Mutating an antibody against a Ruegeria marina secretion domain

The target is a type I secretion C-terminal target domain (VC_A0849 subclass) from Ruegeria marina, and the binder is an antibody Fv. Every structure and binding effect described here comes from computer prediction, and none has been measured.

Target sequence: MYAGPGADVIVFSQGTDTALFFSTAFDQIDLSGVAEITDFADLSANHLADVGGNAVITDGLGNSLTISGVLSAALTADDFIF

Starting antibody: VH: EVQLQQSGTVLARPGASVKMSCEASGYTFKILQIHWVKQRPGQGLEWIGAILLNINLISYIQKFKGKAKLTAVTSTTSVYMELSSLTNEDSAVYYCTLIRSPDYTYYWGQGTLVTVSA VL: EIVLTQSPVTLSVTPGDSVSLSCRASRDVSDFLHWFQQTSHESPRLLIKYASERASGIPSRFSGSGSGTDFTLSINSVETEDFGMYFCQQVFGEVYTFGGGTKLEIK

Computed backbone of the complex, before any changes:
């Protein structure tokens, strides 16, 4: 998945996916379709980890999104749609 | 309370392999990232690698690529580390630790002592 | 891989002294640097996270400062239980690394 110039919304989907060139200033990750993740507190506590210099989101059902080059501490609630 | 239970002391000969375990329990969070750390007697800490159990995503520091192999069994929340081609330099205590990010809470196992001798 | 260099290797002090321990990173790690204490043959104890934030339950005599490449752990008025090993760890890179450690010992 590529985040281009301008504000992009990256939808969490099934499978093992990677978001490239994600900007915390301009882009968002859409988790509204993910029943397993209810809000940012739940995401941060239960569904987010840093692996290999990247933040990884998992729904706990085997699906994941790796945010390339972004560590979890750089993410805030504003980066997500619930 | 979160607990990491590691397997017992290993006595091994040079050239052999050893497989040690780390089992996590007492947690309520759904994502488990287990890291492994080596400490030789009287010496510092060396990070070996990590595994994210949910998706079996694994990383190693270069020194341990080909030396250490991390695997997981999701049904029991157990992680394993296998060390191959053992030498005296592999004699150490090996810790597993569950590291949560971004708040960086560390939960440590008690360590597994590996002794390699002829 | 990011190399962390700790200095001094050994620091000999009397209880009540105040000390500073240095950790230098080979590359900019922002504030993604943690400090650990190991005073027994048990697992390390987290003291400071994100360069300056005390971990839960850590006495206020421990403090951390720095960002980028140069980091300092300070201990105001060393107590007898503080003698042991201190390690920095970076969590910025693709792989984590530890510094070589500083031994704080009684003079």
């Amino acid at each position: 998945m590529y985040a281009g110039p301008g504000a992009d919304v990256i939808v969490f989907s099934q499978g093992t996916d990677t978001a490239l060139f994600f900007s915390t200033a301009f882009d968002q990750i859409d988790l509204s379709g993910v029943a397993e993740i209810t809000d940012f507190a739940d995401l941060s506590a239960n569904h987010l980890a840093d692996v290999g210099g990247n933040a990884v989101i998992t729904d706990g059902l085997g699906n994941s999104l790796t945010i390339s080059g972004v560590l979890s501490a750089a993410l805030t609630a504003d980066d997500f749609i619930f | 309370e979160v607990q990491l239970q590691q397997s017992g002391t290993v006595l091994a000969r040079p050239g052999a392999s050893v497989k040690m375990s780390c089992e996590a329990s007492g947690y309520t969070f759904k994502i488990l990232q287990i890291h492994w750390v080596k400490q030789r007697p009287g010496q510092g800490l060396e990070w070996i690698g990590a595994i994210l159990l949910n998706i079996n995503l694994i990383s190693y520091i270069q020194k341990f690529k080909g030396k250490a192999k991390l695997t997981a069994v999701t049904s029991t929340t157990s992680v394993y580390m296998e060390l191959s081609s053992l030498t005296n330099e592999d004699s150490a205590v090996y810790y597993c630790t569950l590291i949560r990010s971004p708040d960086y809470t560390y939960y440590w196992g008690q360590g597994t002592l590996v002794t390699v001798s002829a | 891989e990011i190399v962390l260099t700790q200095s001094p290797v050994t620091l000999s002090v009397t209880p009540g002294d105040s000390v500073s321990l240095s950790c230098r990173a080979s590359r900019d790690v922002s504030d993604f640097l943690h400090w650990f204490q190991q005073t027994s043959h048990e697992s390390p104890r987290l003291l400071i996270k994100y360069a300056s934030e005390r971990a839960s339950g850590i006495p206020s005599r421990f403090s951390g400062s720095g960002s980028g490449t140069d980091f300092t752990l300070s201990i105001n008025s060393v107590e007898t239980e503080d003698f042991g090993m201190y390690f920095c760890q970076q969590v910025f890179g693709e792989v984590y690394t530890f510094g070589g450690g500083t031994k704080l010992e009684i003079k």

Numbering is sequential along each chain. The starting antibody sits on the target's helical A45 and N46, the strand from L48 to V51, and a neighboring patch from L71 to A73. Each mutant is compared with the parent, the best design up to that point.

How does binding shift, if at all, with heavy-chain F29G and S101G together? F29, in CDR-H1, grazes the target's A45 and N46, while S101, in CDR-H3, rests on the target's D50 and hydrogen-bonds to its backbone. Predicted binding shifts downward, so the parent stays. The mutant has no reliable docked position. Two glycines may loosen the loops, but neither can be blamed alone.

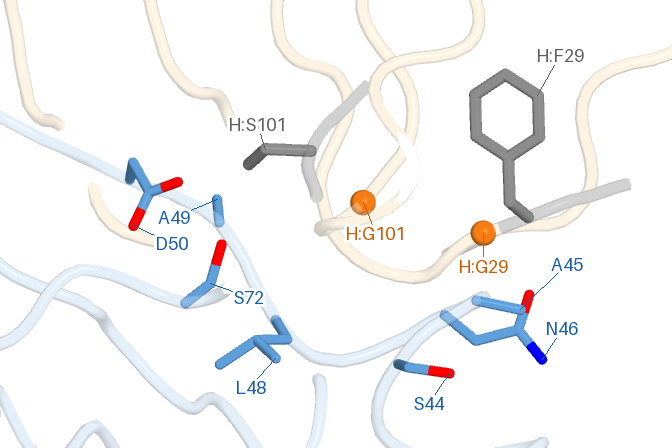
Heavy-chain F29G and S101G near the target's A45, N46 and D50, with old side chains gray, new ones orange and target residues blue. Each close-up shows one of several predicted models, with close polar atoms joined by dashes; a bond that most other predictions lack is treated as absent in the text.

If light-chain V95S were the only difference, would binding stay the same? V95, in CDR-L3, has no stable contact with the target. No, it is predicted to decrease, and the mutation is dropped. Again the placement is uncertain, and the contacts do not say why.

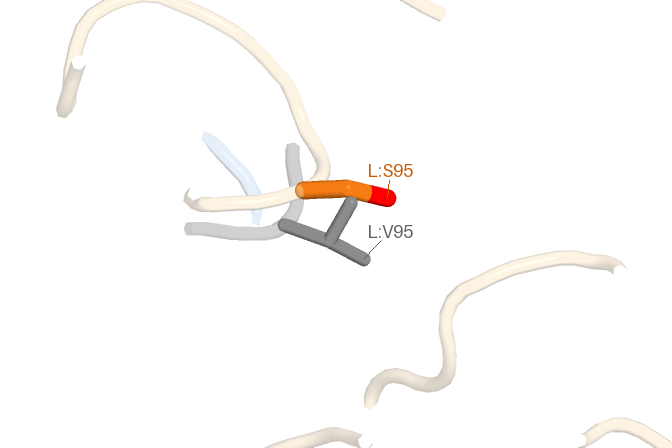
Light-chain V95S, with no target residue near enough to show.

Is the antibody improved by light-chain Y96F? This CDR-L3 tyrosine only brushes the target's D50. It appears not; predicted binding worsens and tyrosine stays. The mutant cannot be placed with confidence. Only a hydroxyl is removed, so that group may help near the acidic D50 or support the antibody's own loops.

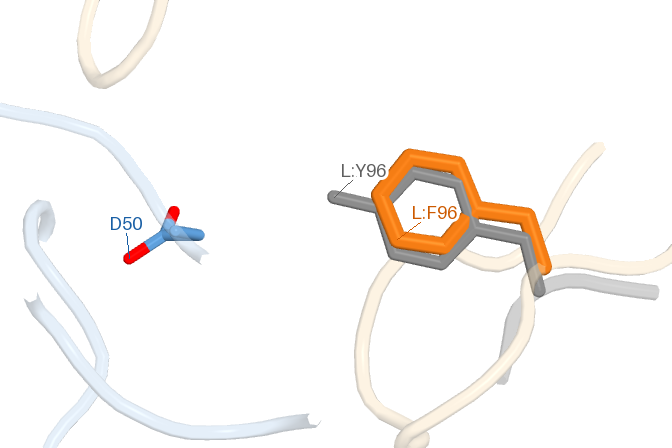
Light-chain Y96F beside the target's D50.

Should heavy-chain Q33L be avoided? Q33, in CDR-H1, hydrogen-bonds to the backbone of the target's D50. No, it boosts predicted binding, and this mutant becomes the parent. Leucine lies against the target's V51, while heavy-chain K30 gains a backbone-to-backbone hydrogen bond with the target's N46 and heavy-chain L57 reaches the target's V56. Nonpolar contact on this strand seems worth more than the glutamine's bond.

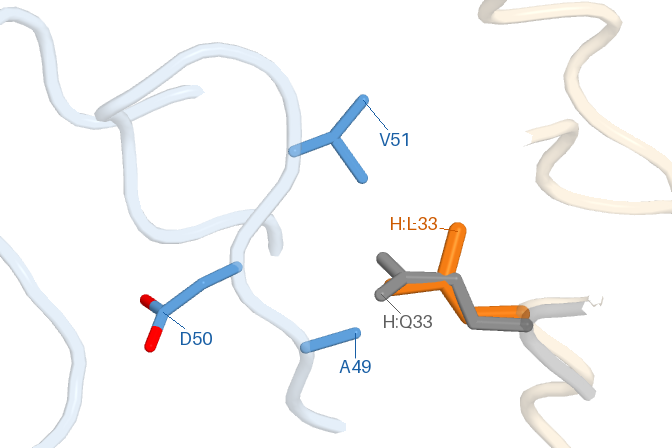
Heavy-chain Q33L with the target's A49, D50 and V51.

Which way does binding move, if it moves, with heavy-chain R100S? This CDR-H3 arginine hydrogen-bonds to the backbone of the target's A45. The prediction moves downward, so arginine is kept. Serine makes no lasting contact, and heavy-chain K30 loses its backbone bond with the target's N46. Serine probably lacks both the reach and the positive charge that suit this acidic target.

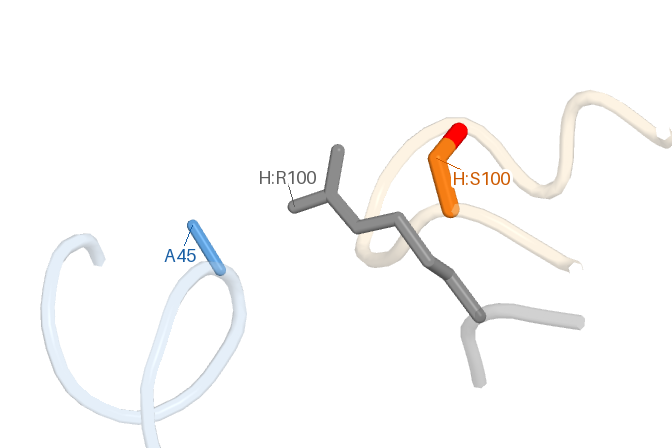
Heavy-chain R100S and the target's A45.

With heavy-chain P102Y as the sole change, would binding hold steady? The CDR-H3 proline sits against the target's S72 and A73. No, it is expected to increase, and the mutation is carried forward. Tyrosine lies on the target's S44 and A45, and heavy-chain L52 picks up the target's A49. The larger ring likely covers helix surface that proline cannot reach.

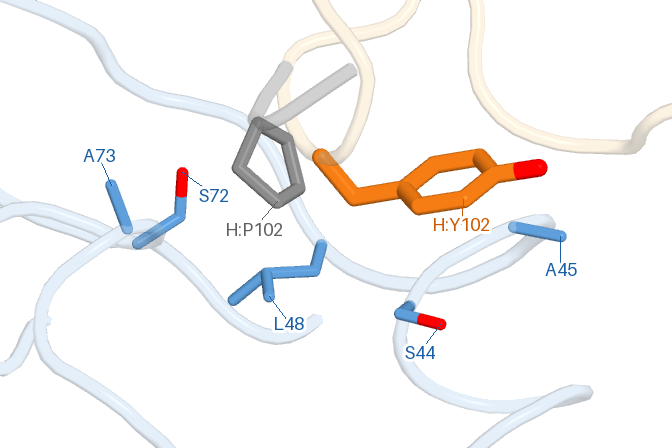
Heavy-chain P102Y among the target's S44, A45, S72 and A73.

Does heavy-chain L57F improve the antibody? L57, in CDR-H2, rests on the target's V51. It appears not; predicted binding worsens sharply, and leucine stays. Phenylalanine still meets V51, but heavy-chain K30 loses its hydrogen bond to the target's N46, heavy-chain I31 loses its packing there, and heavy-chain I55 leaves the target's T58. The bulky ring may push its neighbors out of position.

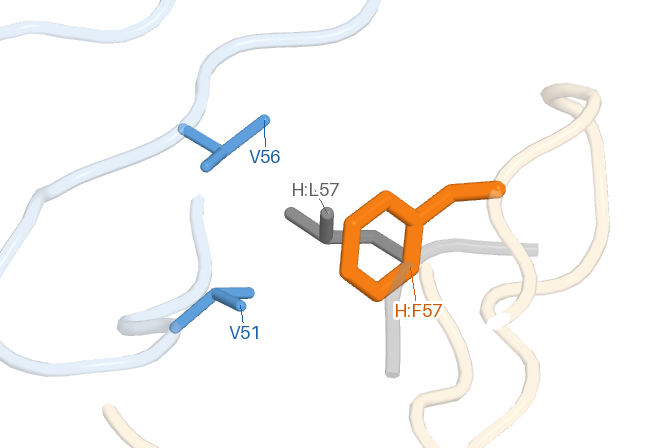
Heavy-chain L57F with the target's V51 and V56.

Is heavy-chain L57S one to avoid? It replaces the same leucine on the target's V51. Yes, computed binding drops, and the parent is unchanged. Serine hardly reaches V51, and the contacts from heavy-chain K30 and I55 lost in the previous mutant go here too. Together the two results suggest that this spot needs a medium-sized nonpolar side chain.

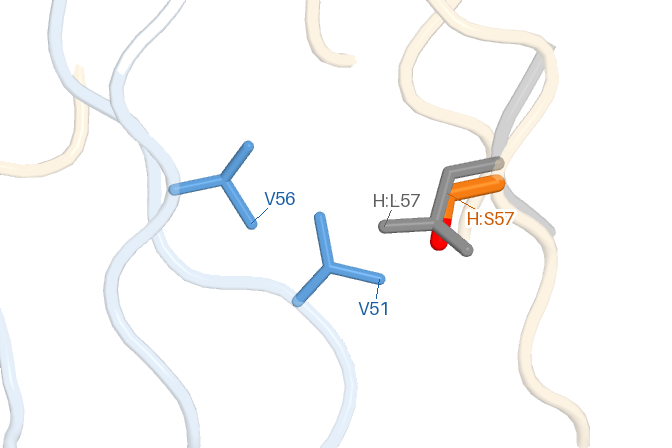
Heavy-chain L57S with the target's V51 and V56.

What happens to binding with heavy-chain Y102W? The parent's tyrosine covers the target's S44 and A45. Predicted binding shifts downward, so tyrosine remains. Tryptophan holds only S44, and heavy-chain K30 loses its bond to the target's N46. The double ring may be too broad to sit as tyrosine does.

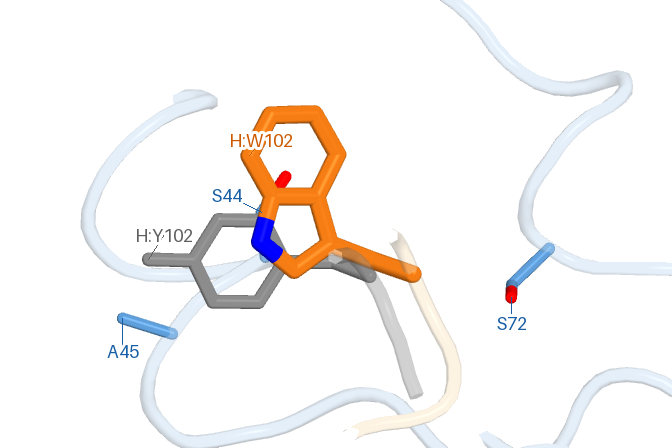
Heavy-chain Y102W near the target's S44, A45 and S72.

Would binding be unchanged if heavy-chain F29Y were the only difference? F29 makes just glancing contact with the target's A45 and N46. No, it is predicted to decrease, and phenylalanine is retained. Tyrosine merely skims N46, which explains little. This position commonly supports the fold of CDR-H1, and an added hydroxyl might disturb that.

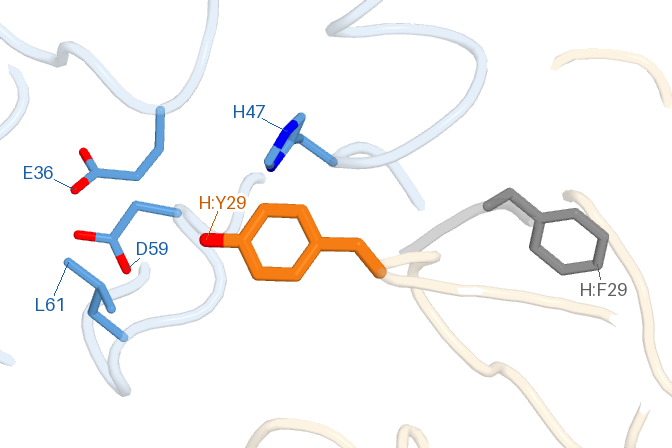
Heavy-chain F29Y, with the old antibody laid onto the new pose, and the target's E36, H47, D59 and L61.

Is the antibody better with light-chain F32Y? This CDR-L1 ring lies on the target's L71 and A73. It appears so in the prediction, and the mutant takes over as parent. Tyrosine touches the same residues, so the contacts leave the gain unexplained. Its hydroxyl may simply suit a partly exposed edge.

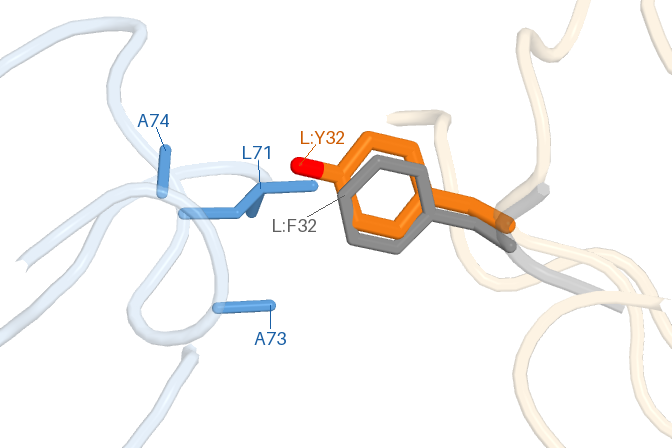
Light-chain F32Y against the target's L71, A73 and A74.

Should heavy-chain D103F be avoided? This CDR-H3 aspartate has no consistent contact with the target. No, it raises predicted binding and joins the parent. Phenylalanine settles on the target's S44 and A45, although heavy-chain I31 loses a backbone bond with the target's N46. Added packing and the removal of a negative charge near an acidic target could both contribute.

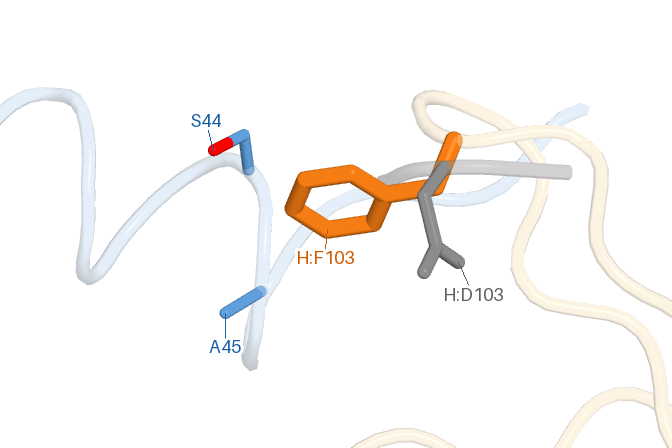
Heavy-chain D103F with the target's S44 and A45.

How does binding respond to light-chain R54L? R54, in CDR-L2, makes no stable contact with the target. Predicted binding stays about level, and the parent is kept. Leucine makes no such contact either, so the position probably lies too far away to matter much.

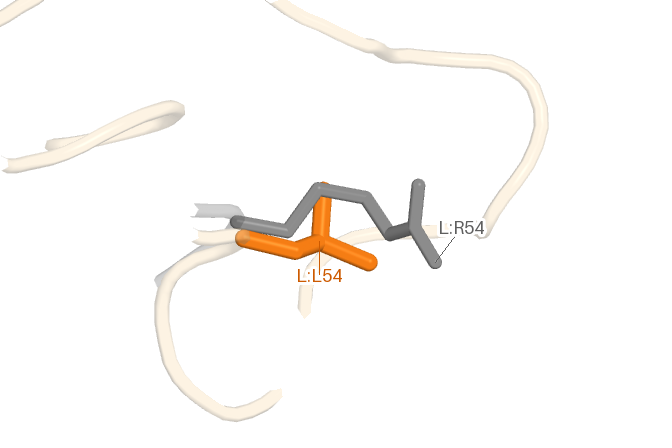
Light-chain R54L, with no target residue within drawing range.

If heavy-chain Y104G and light-chain V91T were the only differences, would binding remain the same? Y104, in CDR-H3, hydrogen-bonded to the target's D50 at the start but has no steady contact in this parent; V91, in CDR-L3, grazes the target's L71. No, it is predicted to increase, and both mutations are carried forward. Glycine makes no contact and threonine still only grazes L71. The loops may settle more comfortably, but the contacts show no cause, and neither mutation can be credited separately.

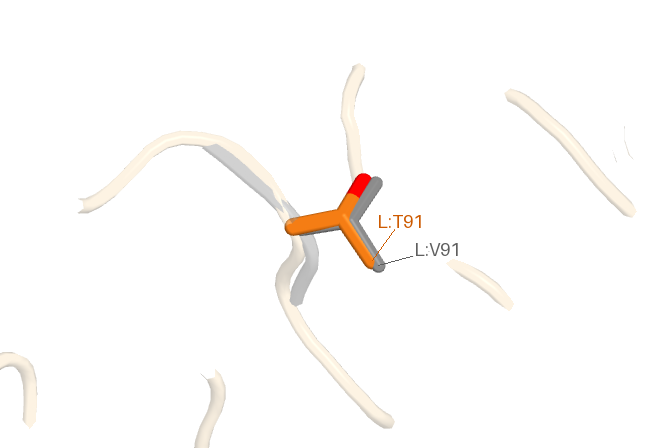
Light-chain V91T, with no target residue close enough to appear.

Is heavy-chain R100E an improvement? In this parent the arginine only just reaches the target's A45. It appears not; predicted binding falls steeply, and arginine stays. Glutamate finds no stable contact, and the drop comes even though heavy-chain I31 regains its bond with the target's N46 and heavy-chain Y102 reaches the target's A73. Charge is the likely reason: the target is rich in aspartate and has no lysine or arginine, and a negative residue here costs more than the neutral serine did.

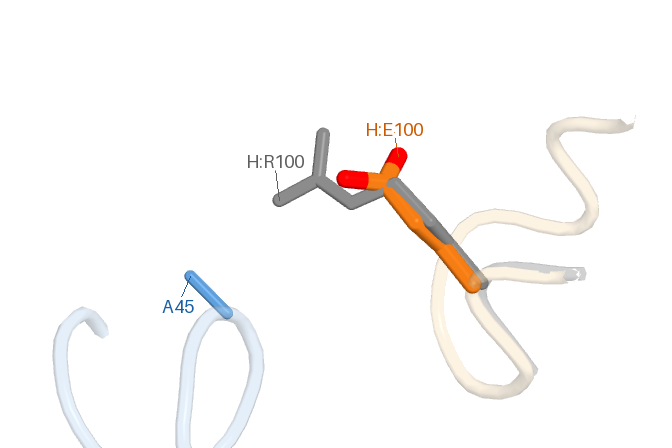
Heavy-chain R100E and the target's A45.

Is heavy-chain Y102I best avoided? The tyrosine now packs against the target's F40, S44, L48 and S72, with a backbone hydrogen bond to S72. Yes, modelled binding drops, so the parent stands. Isoleucine keeps S44, S72 and the bond but loses F40 and L48. It seems too short to reach those hydrophobic side chains.

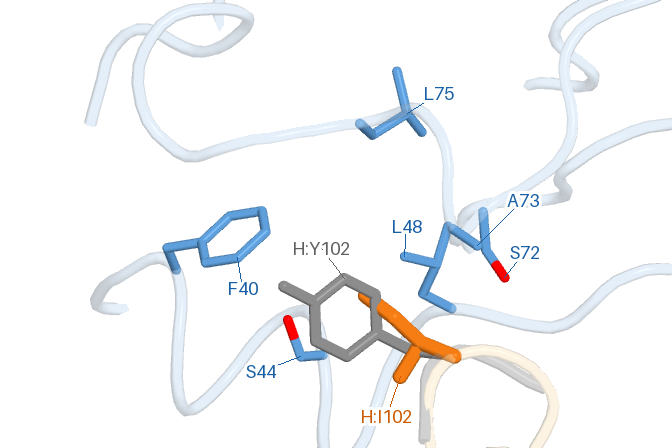
Heavy-chain Y102I among the target's F40, S44, L48 and S72.

How does binding shift with heavy-chain T28Y and Y102W together? T28, in CDR-H1, brushes the target's N46, and Y102 lies against the target's F40, S44, L48 and S72. The prediction shifts downward, and neither mutation is kept. Y28 has no lasting contact. Tryptophan spreads to the target's A73 and L75 but loses L48 and the bond to S72, while heavy-chain K30 loses its bond to the target's N46 and heavy-chain F103 leaves the target's S44. A poor tryptophan fit would agree with the earlier single mutant, though T28Y may share the cost.

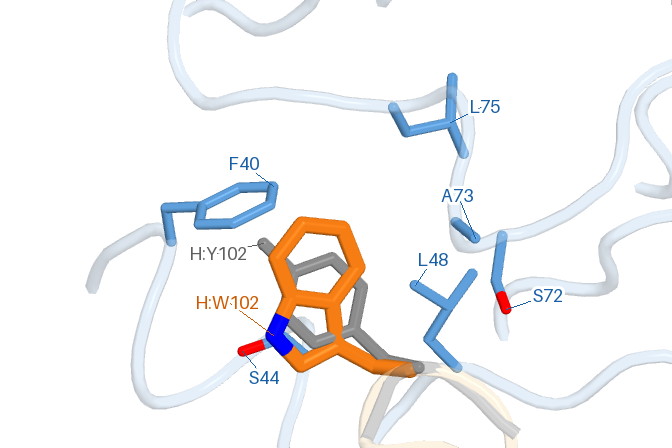
Heavy-chain Y102W near the target's F40, S44, L48, S72, A73 and L75.

The best design overall carries heavy-chain Q33L, P102Y, D103F and Y104G with light-chain F32Y and V91T. Its modelled interface is confident, and its predicted binding is far better than the starting antibody's.

Final antibody: VH: EVQLQQSGTVLARPGASVKMSCEASGYTFKILLIHWVKQRPGQGLEWIGAILLNINLISYIQKFKGKAKLTAVTSTTSVYMELSSLTNEDSAVYYCTLIRSYFGTYYWGQGTLVTVSA VL: EIVLTQSPVTLSVTPGDSVSLSCRASRDVSDYLHWFQQTSHESPRLLIKYASERASGIPSRFSGSGSGTDFTLSINSVETEDFGMYFCQQTFGEVYTFGGGTKLEIK

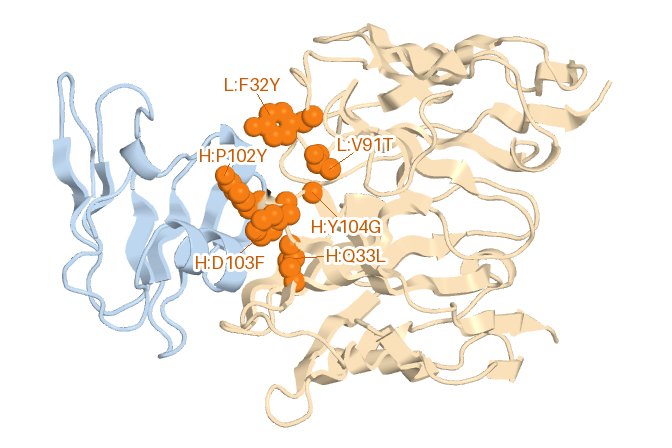
The whole final complex, with the target pale blue, the antibody pale orange and side chains that differ from the start as orange spheres.

What does this target want from a binder? Along its strand surface at A49, V51 and V56, the predictions favor aliphatic side chains, supplied by heavy-chain I31, L33, L52 and L57. Heavy-chain K30 hydrogen-bonds to the target's N46, and heavy-chain S101 to the backbone of its D50. On the helical side they favor single aromatic rings: tyrosine at heavy-chain 102, reaching the target's F40 and L48, and phenylalanine at heavy-chain 103, over its S44 and A45. Light-chain Y32 and Y50 cover the target's L71 and A73.

The predictions also favor keeping heavy-chain R100 and F29 and light-chain V95 and Y96, despite their scant contact. They weigh against acidic residues at heavy-chain 100 and probably 103, phenylalanine or serine at heavy-chain 57, and proline, isoleucine or tryptophan at heavy-chain 102.